# Mutating a helical minibinder against a cyanobacterial DUF2783 protein

The target was a DUF2783 domain-containing protein from Cyanobacteriota, used here with this sequence: MTTQAQISPQTDAYYSLIDQLLQCPSGSEPELLNQHRDLLDLQFVQTLLQVAAMLAHQDQQEASQFLVFIARELAQQLKASAQAVTNAE

The starting design was a 90-residue minibinder: SLEKKLKIIEFAIDLIEIALSGKGEEEFQKKLKEFKSFIDELPSIDKKKFEKSFEKLGEEMKDGKPPEYYEIIITLVEFLEIILSELENA

Structure prediction before any mutation:
Amino acid sequence: MTTQAQISPQTDAYYSLIDQLLQCPSGSEPELLNQHRDLLDLQFVQTLLQVAAMLAHQDQQEASQFLVFIARELAQQLKASAQAVTNAE
Amino acid sequence: SLEKKLKIIEFAIDLIEIALSGKGEEEFQKKLKEFKSFIDELPSIDKKKFEKSFEKLGEEMKDGKPPEYYEIIITLVEFLEIILSELENA
Repeated sequence: MTTQAQISPQTDAYYSLIDQLLQCPSGSEPELLNQHRDLLDLQFVQTLLQVAAMLAHQDQQEASQFLVFIARELAQQLKASAQAVTNAE
Repeated sequence: SLEKKLKIIEFAIDLIEIALSGKGEEEFQKKLKEFKSFIDELPSIDKKKFEKSFEKLGEEMKDGKPPEYYEIIITLVEFLEIILSELENA
């Protein structure tokens, strides 16, 4: 799905990664996310939840739940990374 | 601050997961009260803007049936968009 309302390049990258997460083989998600570490920020977590809501509205509950699971994992990683950056400064 | 934004996101995810688990109204209302208390402690937030959202979330879980997952996640996503935007402006 290509909704093109002049979305920023980073927003396009977020949606592309989410689409890949939804299509990737089960169990390959950590490798895919690691390949895109530069995108794994707070805005991406928020975007995951936005897409999860849209999928839930479209009656795609399993895909929605999957994205919520990814959001939880990334929020935990961001919390750990924020503590490490603070200590490194 | 990133820490406050992450805490808000974690509260939202907690509520979604409680709704999915079928743990019931008591656990959901307890987490919702904790979330409201955290928001009330943020000085940069106009708490009146979120009262209807908290009421809607409480009502969606109130009758003891499995919650409408779609209604809860949509309400929480809308809530997150507004509150995280206000934290950016503060």

Every structure and binding outcome described here was computed, and none was measured in an experiment.

The site on the target was mostly helical. It offered a nonpolar surface made of L42, V45, L49, V68 and L78 and the alanines A52, A53, A56, A71 and A75. Among and around these lay polar residues, including Q46, Q50, H57, D59, Q61, S64, Q65, R72 and K79.

The binder met this surface with two helices. On helix 1, L6, I9 and I13 supplied nonpolar contacts, E10 formed a salt bridge with target K79, and D14 and E17 both paired with target R72. On helix 4, Y69, Y70, I73, I74, V77, E81 and L84 lay along the target between Q46 and Q65. Each variant was made from the working design, meaning the best one so far, and compared with it.

## L6A and L20I

With L6A and L20I, the modelled interaction stayed about as strong as in the starting design. On binder helix 1, L6 had rested against target L42, L78 and K79, whereas the short alanine reached only K79. Isoleucine at position 20 kept the contact with target Q65. Elsewhere, binder E3 gained a hydrogen bond to target Q83 and binder Y69 lost some packing against S64, so gains and losses may have balanced. Neither mutation was kept.

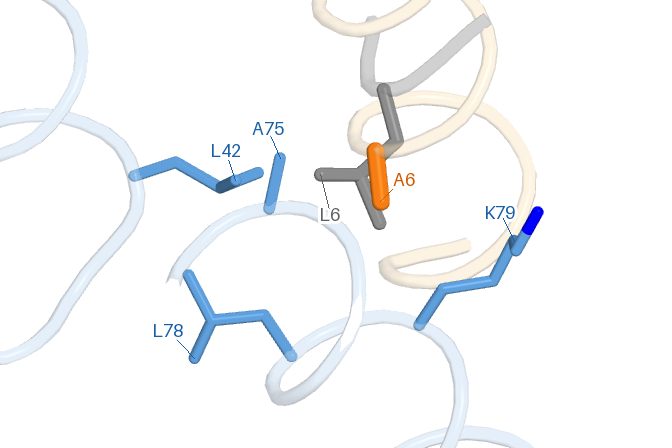
L6A beside target L42, A75, L78 and K79, with the old side chain in gray, the new one in orange and the target's residues in blue. Dashes in these pictures mark polar contacts in a single prediction; some don't hold up in repeat predictions, and the text doesn't count them.

## L80M and E81N

Two neighboring mutations on helix 4, L80M and E81N, gave a better predicted binder. L80 had only grazed target Q46 and L49, while methionine settled against L49, perhaps because its flexible, unbranched chain reached further. E81 had hydrogen-bonded to target Q50, and asparagine made only light contact with Q46 and Q50 in this model. Binder L6 also picked up target A75. Improved nonpolar packing is a plausible reason, although neither mutation was tried alone. This variant became the working design.

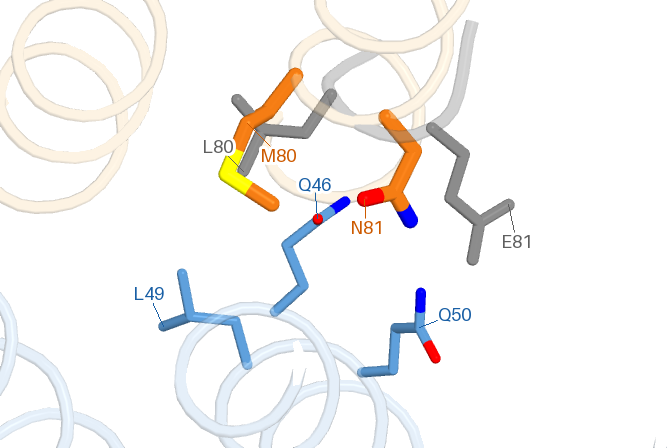
L80M and E81N with target Q46, L49 and Q50.

## I9L and E60M

Predicted binding was essentially unchanged by I9L and E60M. Leucine at position 9 of helix 1 kept the isoleucine's contacts with target L42 and V45 and added Q46. Position 60, on helix 3, had no lasting contact with the target as either residue. Binder N81 gained a hydrogen bond to target Q50, while binder L6 lost A75. An aliphatic side chain of equal size seemed acceptable at position 9, but the pair was not carried forward.

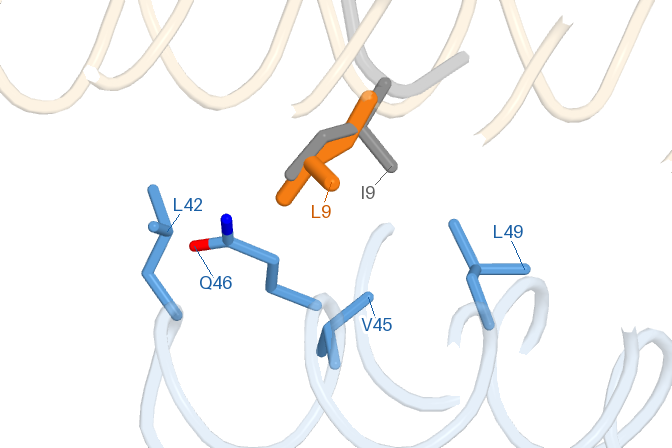
I9L with target L42, V45, Q46 and L49.

## I9Y, D14K and Y69V

The variant with I9Y, D14K and Y69V was a far poorer predicted binder. It could not be placed reliably on the target, so only the old contacts offer clues. Tyrosine added bulk where I9 had fitted against target L42 and V45. Lysine put a positive charge where D14 had paired with target R72. Valine was probably too short to replace the Y69 ring against target A56, Q61, S64 and Q65. Any of these could have done the damage.

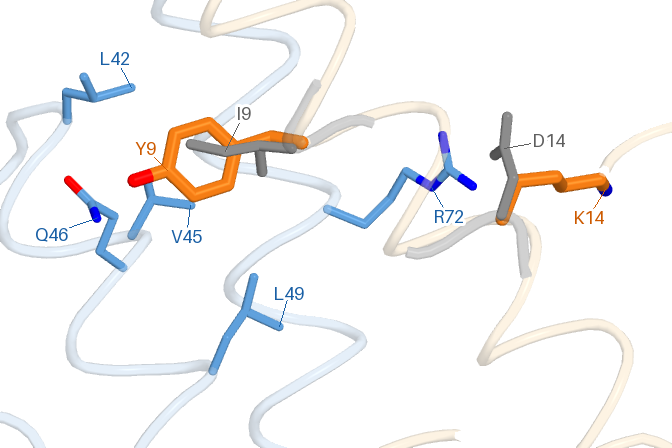
I9Y and D14K, laid onto the earlier design's pose, with target L42, V45, Q46, L49 and R72.

## E10D and I73Y

The modelled interaction got weaker with E10D and I73Y. Aspartate preserved the salt bridge to target K79 but lost the packing that the longer glutamate had provided. On helix 4, tyrosine kept I73's contacts with target A52 and A53, added A56 and hydrogen-bonded to S64. However, binder Y69 lost its own hydrogen bond and packing with S64, and binder L2 left target L42. The new ring may have competed with Y69, which shows why a gained contact has to be weighed against what its neighbors lose.

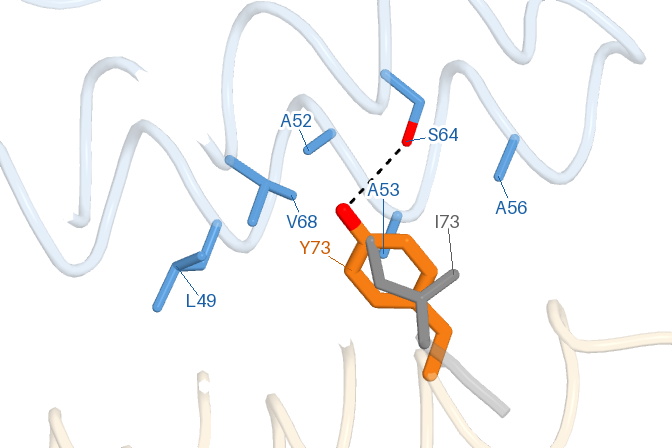
I73Y with target L49, A52, A53, A56, S64 and V68.

## E3I, I13Q and I16H

Together, E3I, I13Q and I16H weakened the modelled interaction greatly, and no dependable bound arrangement emerged. In the working design, E3 had merely brushed target T86, as I16 had V68. I13, by contrast, had nestled among target L49, A71 and R72. A polar amide is costly to bury without hydrogen-bond partners, which makes I13Q a likely contributor, though the three mutations cannot be separated.

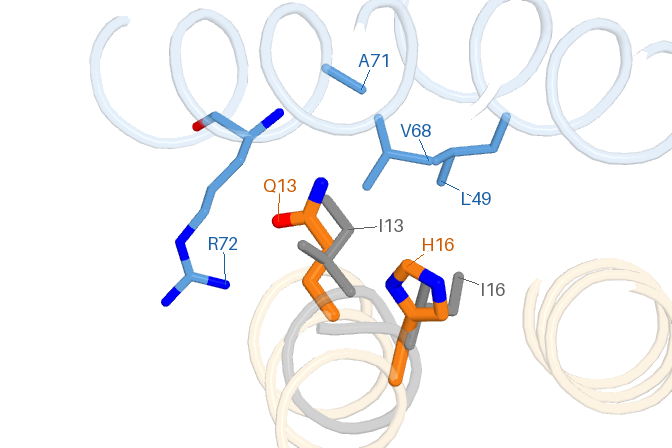
I13Q and I16H with target L49, V68, A71 and R72.

## E3M and I13G

Pairing E3M with I13G produced a much poorer predicted binder. Methionine at position 3 made new contacts with target K79 and Q83. Glycine, with no side chain, gave up I13's hold on target L49 and A71 and only skimmed V68 and R72. Binder L6 also lost target A75. Glycine probably left a hollow in the interface and may have loosened helix 1, costs that extra contact near the helix's start did not appear to repay.

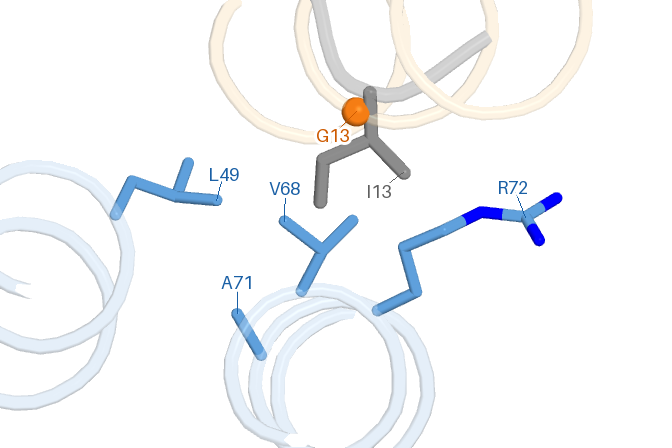
I13G with target L49, V68, A71 and R72.

## D14F and I73R

Predicted binding fell sharply with D14F and I73R. Phenylalanine removed D14's salt bridge to target R72 and found no stable contact in return. Arginine at position 73 left target A52 and A53 to lie against A56 and hydrogen-bond to Q61. Binder Y69 lost its packing with both A56 and Q61, and binder L2 lost target L42. As with tyrosine, a larger residue at position 73 seemed to intrude on Y69, and a charged group is also a poor match for alanine methyl groups.

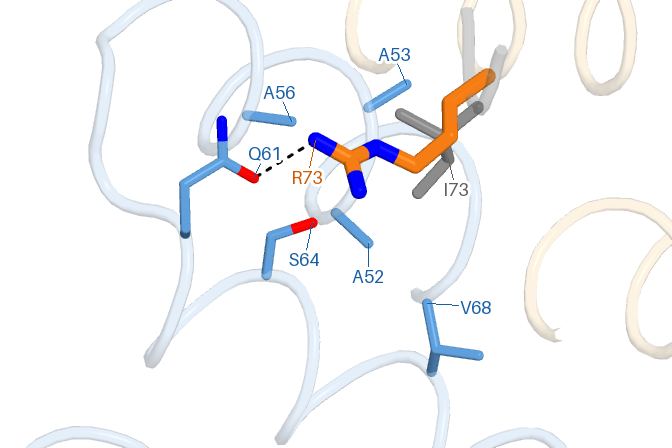
I73R with target A52, A53, A56, Q61, S64 and V68.

## I13K, Y69L and I74W

I13K, Y69L and I74W made the modelled interaction far weaker, leaving the binder's position uncertain. Lysine brought a positive charge to the largely nonpolar spot that I13 had filled, next to target R72. Leucine could not reproduce Y69's hydrogen bond to target S64, and tryptophan needed much more room than I74 had taken against target A53 and H57. All are reasonable explanations, but there were no trustworthy new contacts to decide among them.

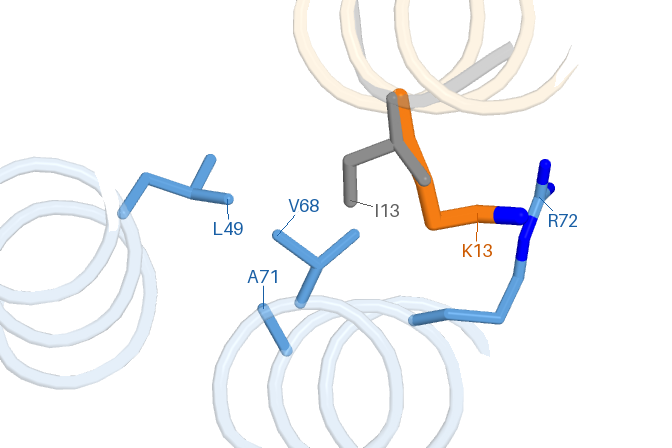
I13K, laid onto the earlier design's pose, with target L49, V68, A71 and R72.

## E10L and V77A

A much poorer predicted binder resulted from E10L and V77A. Leucine at position 10 touched target A75 but gave up the salt bridge and packing with K79. On helix 4, V77 had sat against target L49, Q50 and A53, while alanine scarcely reached L49. Binder N81 gained a hydrogen bond to target Q50, which apparently could not offset a lost charge pair on one helix and thinner packing on the other.

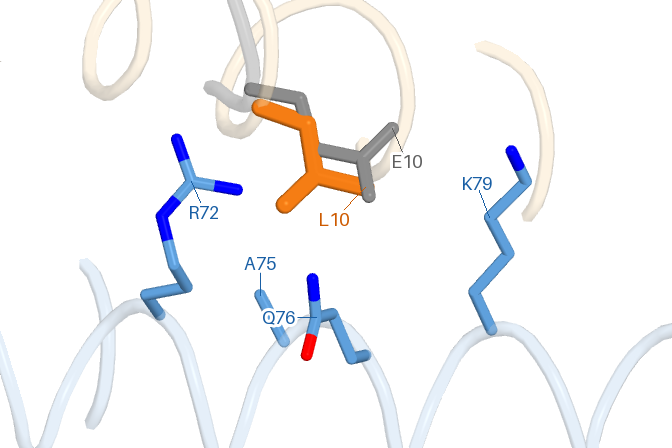
E10L with target R72, A75, Q76 and K79.

## L6V, Y69D and V77T

With L6V, Y69D and V77T, the modelled interaction became much weaker. Valine at position 6 kept target A75 and K79 but no longer reached L42 or L78. Aspartate held none of Y69's contacts. Threonine, similar to valine in shape but more polar, kept target L49 and Q50 and lost A53. Binder L20 and I73 also lost target Q65 and A52, respectively, suggesting that the fit had loosened along both helices.

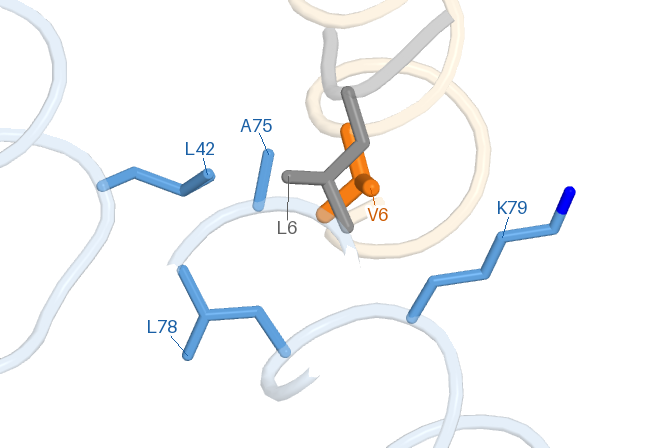
L6V with target L42, A75, L78 and K79.

## L6I and E17D

L6I and E17D made little difference to predicted binding. Isoleucine retained target L78 and K79 while losing L42 and A75, and aspartate at position 17 still formed the salt bridge to target R72. Position 6 thus appeared to have some latitude, and position 17 accepted a shorter side chain of the same charge. The working design stayed as it was.

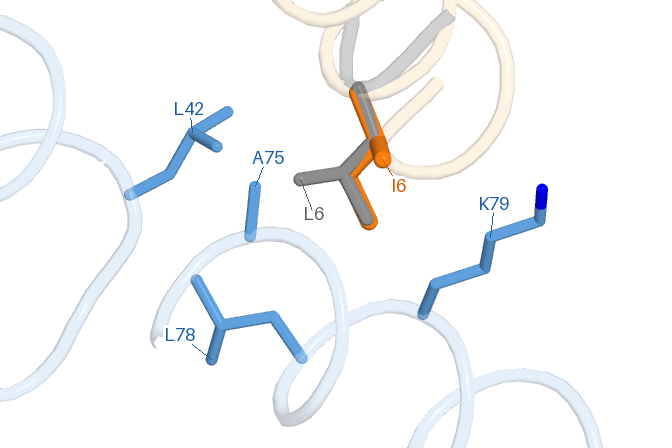
L6I with target L42, A75, L78 and K79.

## I73V, V77P and L84I

Three mutations on helix 4, I73V, V77P and L84I, gave a poorer predicted binder. Valine at position 73 traded firm contact with target A52 and A53 for a faint touch on A53 and A56. Proline at position 77 kept only target L49, and isoleucine at position 84 still met Q46. Binder Y69 and Y70 both came away from target A56. Proline lacks the backbone hydrogen-bond donor that a helix uses, so distortion may have added to the loss of packing.

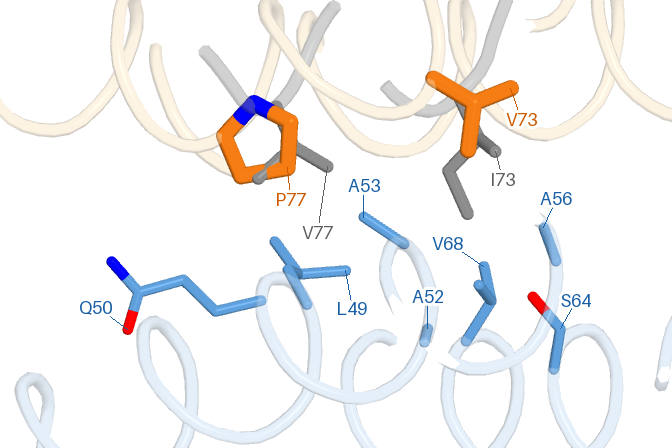
I73V and V77P with target L49, Q50, A52, A53, A56, S64 and V68.

## I13V and E17K

The modelled interaction was far weaker after I13V and E17K, and the variant had no reliable placement. Valine shortened the side chain that had fitted among target L49, A71 and R72. Lysine replaced E17's attraction to R72 with a probable repulsion. Since aspartate had been tolerated at position 17, the charge reversal is a natural suspect, but every variant that altered I13 also fared badly.

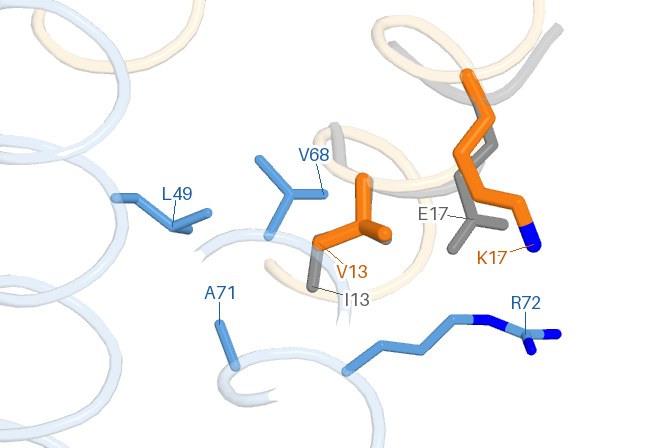
I13V and E17K with target L49, V68, A71 and R72.

## Y69K, I73M and M80Q

Combining Y69K, I73M and M80Q lowered predicted binding. Lysine made no persistent contact where Y69 had spanned target A56, Q61, S64 and Q65. Methionine at position 73 still covered target A52 and A53, but glutamine at position 80 only glanced off Q46 and L49. Binder L20 lost target Q65, and binder I74 lost A53 and H57. The contacts point more toward positions 69 and 80 than toward 73, without isolating either.

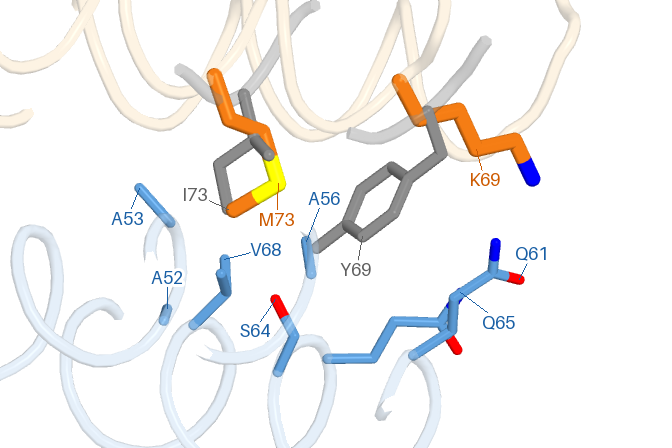
Y69K and I73M with target A52, A53, A56, Q61, S64, Q65 and V68.

## L2M, S44E and Y70R

The modelled interaction got stronger with L2M, S44E and Y70R. At the start of helix 1, methionine lay against target L78, where L2 had met L42. Binder position 44, in a loop, had no lasting target contact before or after. On helix 4, arginine kept Y70's contact with target A56, added H57 and formed a salt bridge with D59 in a target loop. Arginine can pack with its stem while its charged tip reaches an acid, which offers a likely explanation, though the other mutations may have contributed. All three were kept.

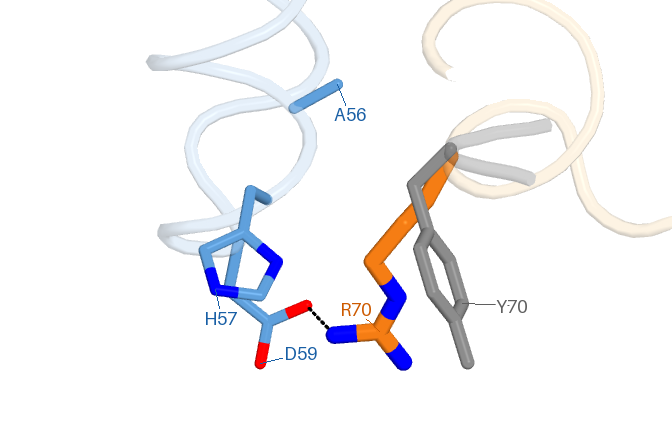
Y70R with target A56, H57 and D59.

## The final design

The best design carried L2M, S44E, Y70R, L80M and E81N. It was a far better predicted binder than the starting design, and its interface was modelled with confidence. In this model, binder N81 hydrogen-bonded to both Q46 and Q50 of the target.

Its sequence was: SMEKKLKIIEFAIDLIEIALSGKGEEEFQKKLKEFKSFIDELPEIDKKKFEKSFEKLGEEMKDGKPPEYREIIITLVEFMNIILSELENA

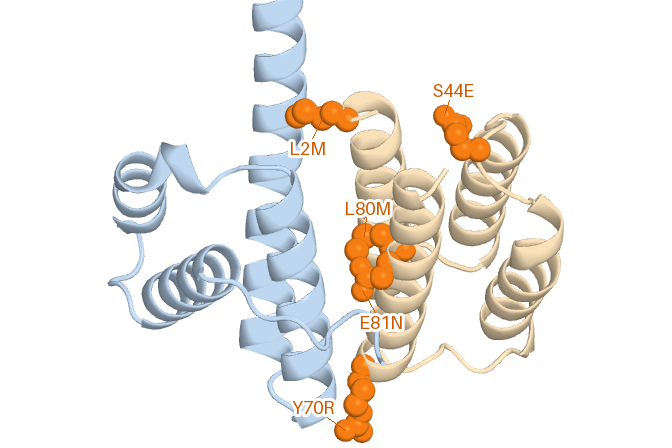
The whole final complex, with the target in pale blue, the binder in pale orange and the side chains that differ from the start as orange spheres.

## What this target wants from a binder

On binder helix 1, the predictions favored isoleucine at position 13, against target L49, A71 and R72, supported by aliphatic residues such as leucine or isoleucine at positions 6 and 9. They also favored acids facing the target's positive charges, with E10 toward K79, and D14 and either acid at position 17 toward R72.

On helix 4, they favored tyrosine at position 69, with its broad packing and hydrogen bond to target S64, and the compact nonpolar I73 and V77 over target L49, A52 and A53. The improved variants included methionine at position 80 against target L49, asparagine at 81 near Q46 and Q50, and arginine at 70 reaching D59.

The predictions disfavored variants that put lysine near target R72, removed the salt-bridging acids, shrank I13 or made it polar, or replaced Y69. The same held for tyrosine or arginine at position 73 and for alanine, threonine or proline at position 77. Because the mutations always came in groups, these preferences are inferences from the contacts and from patterns across variants.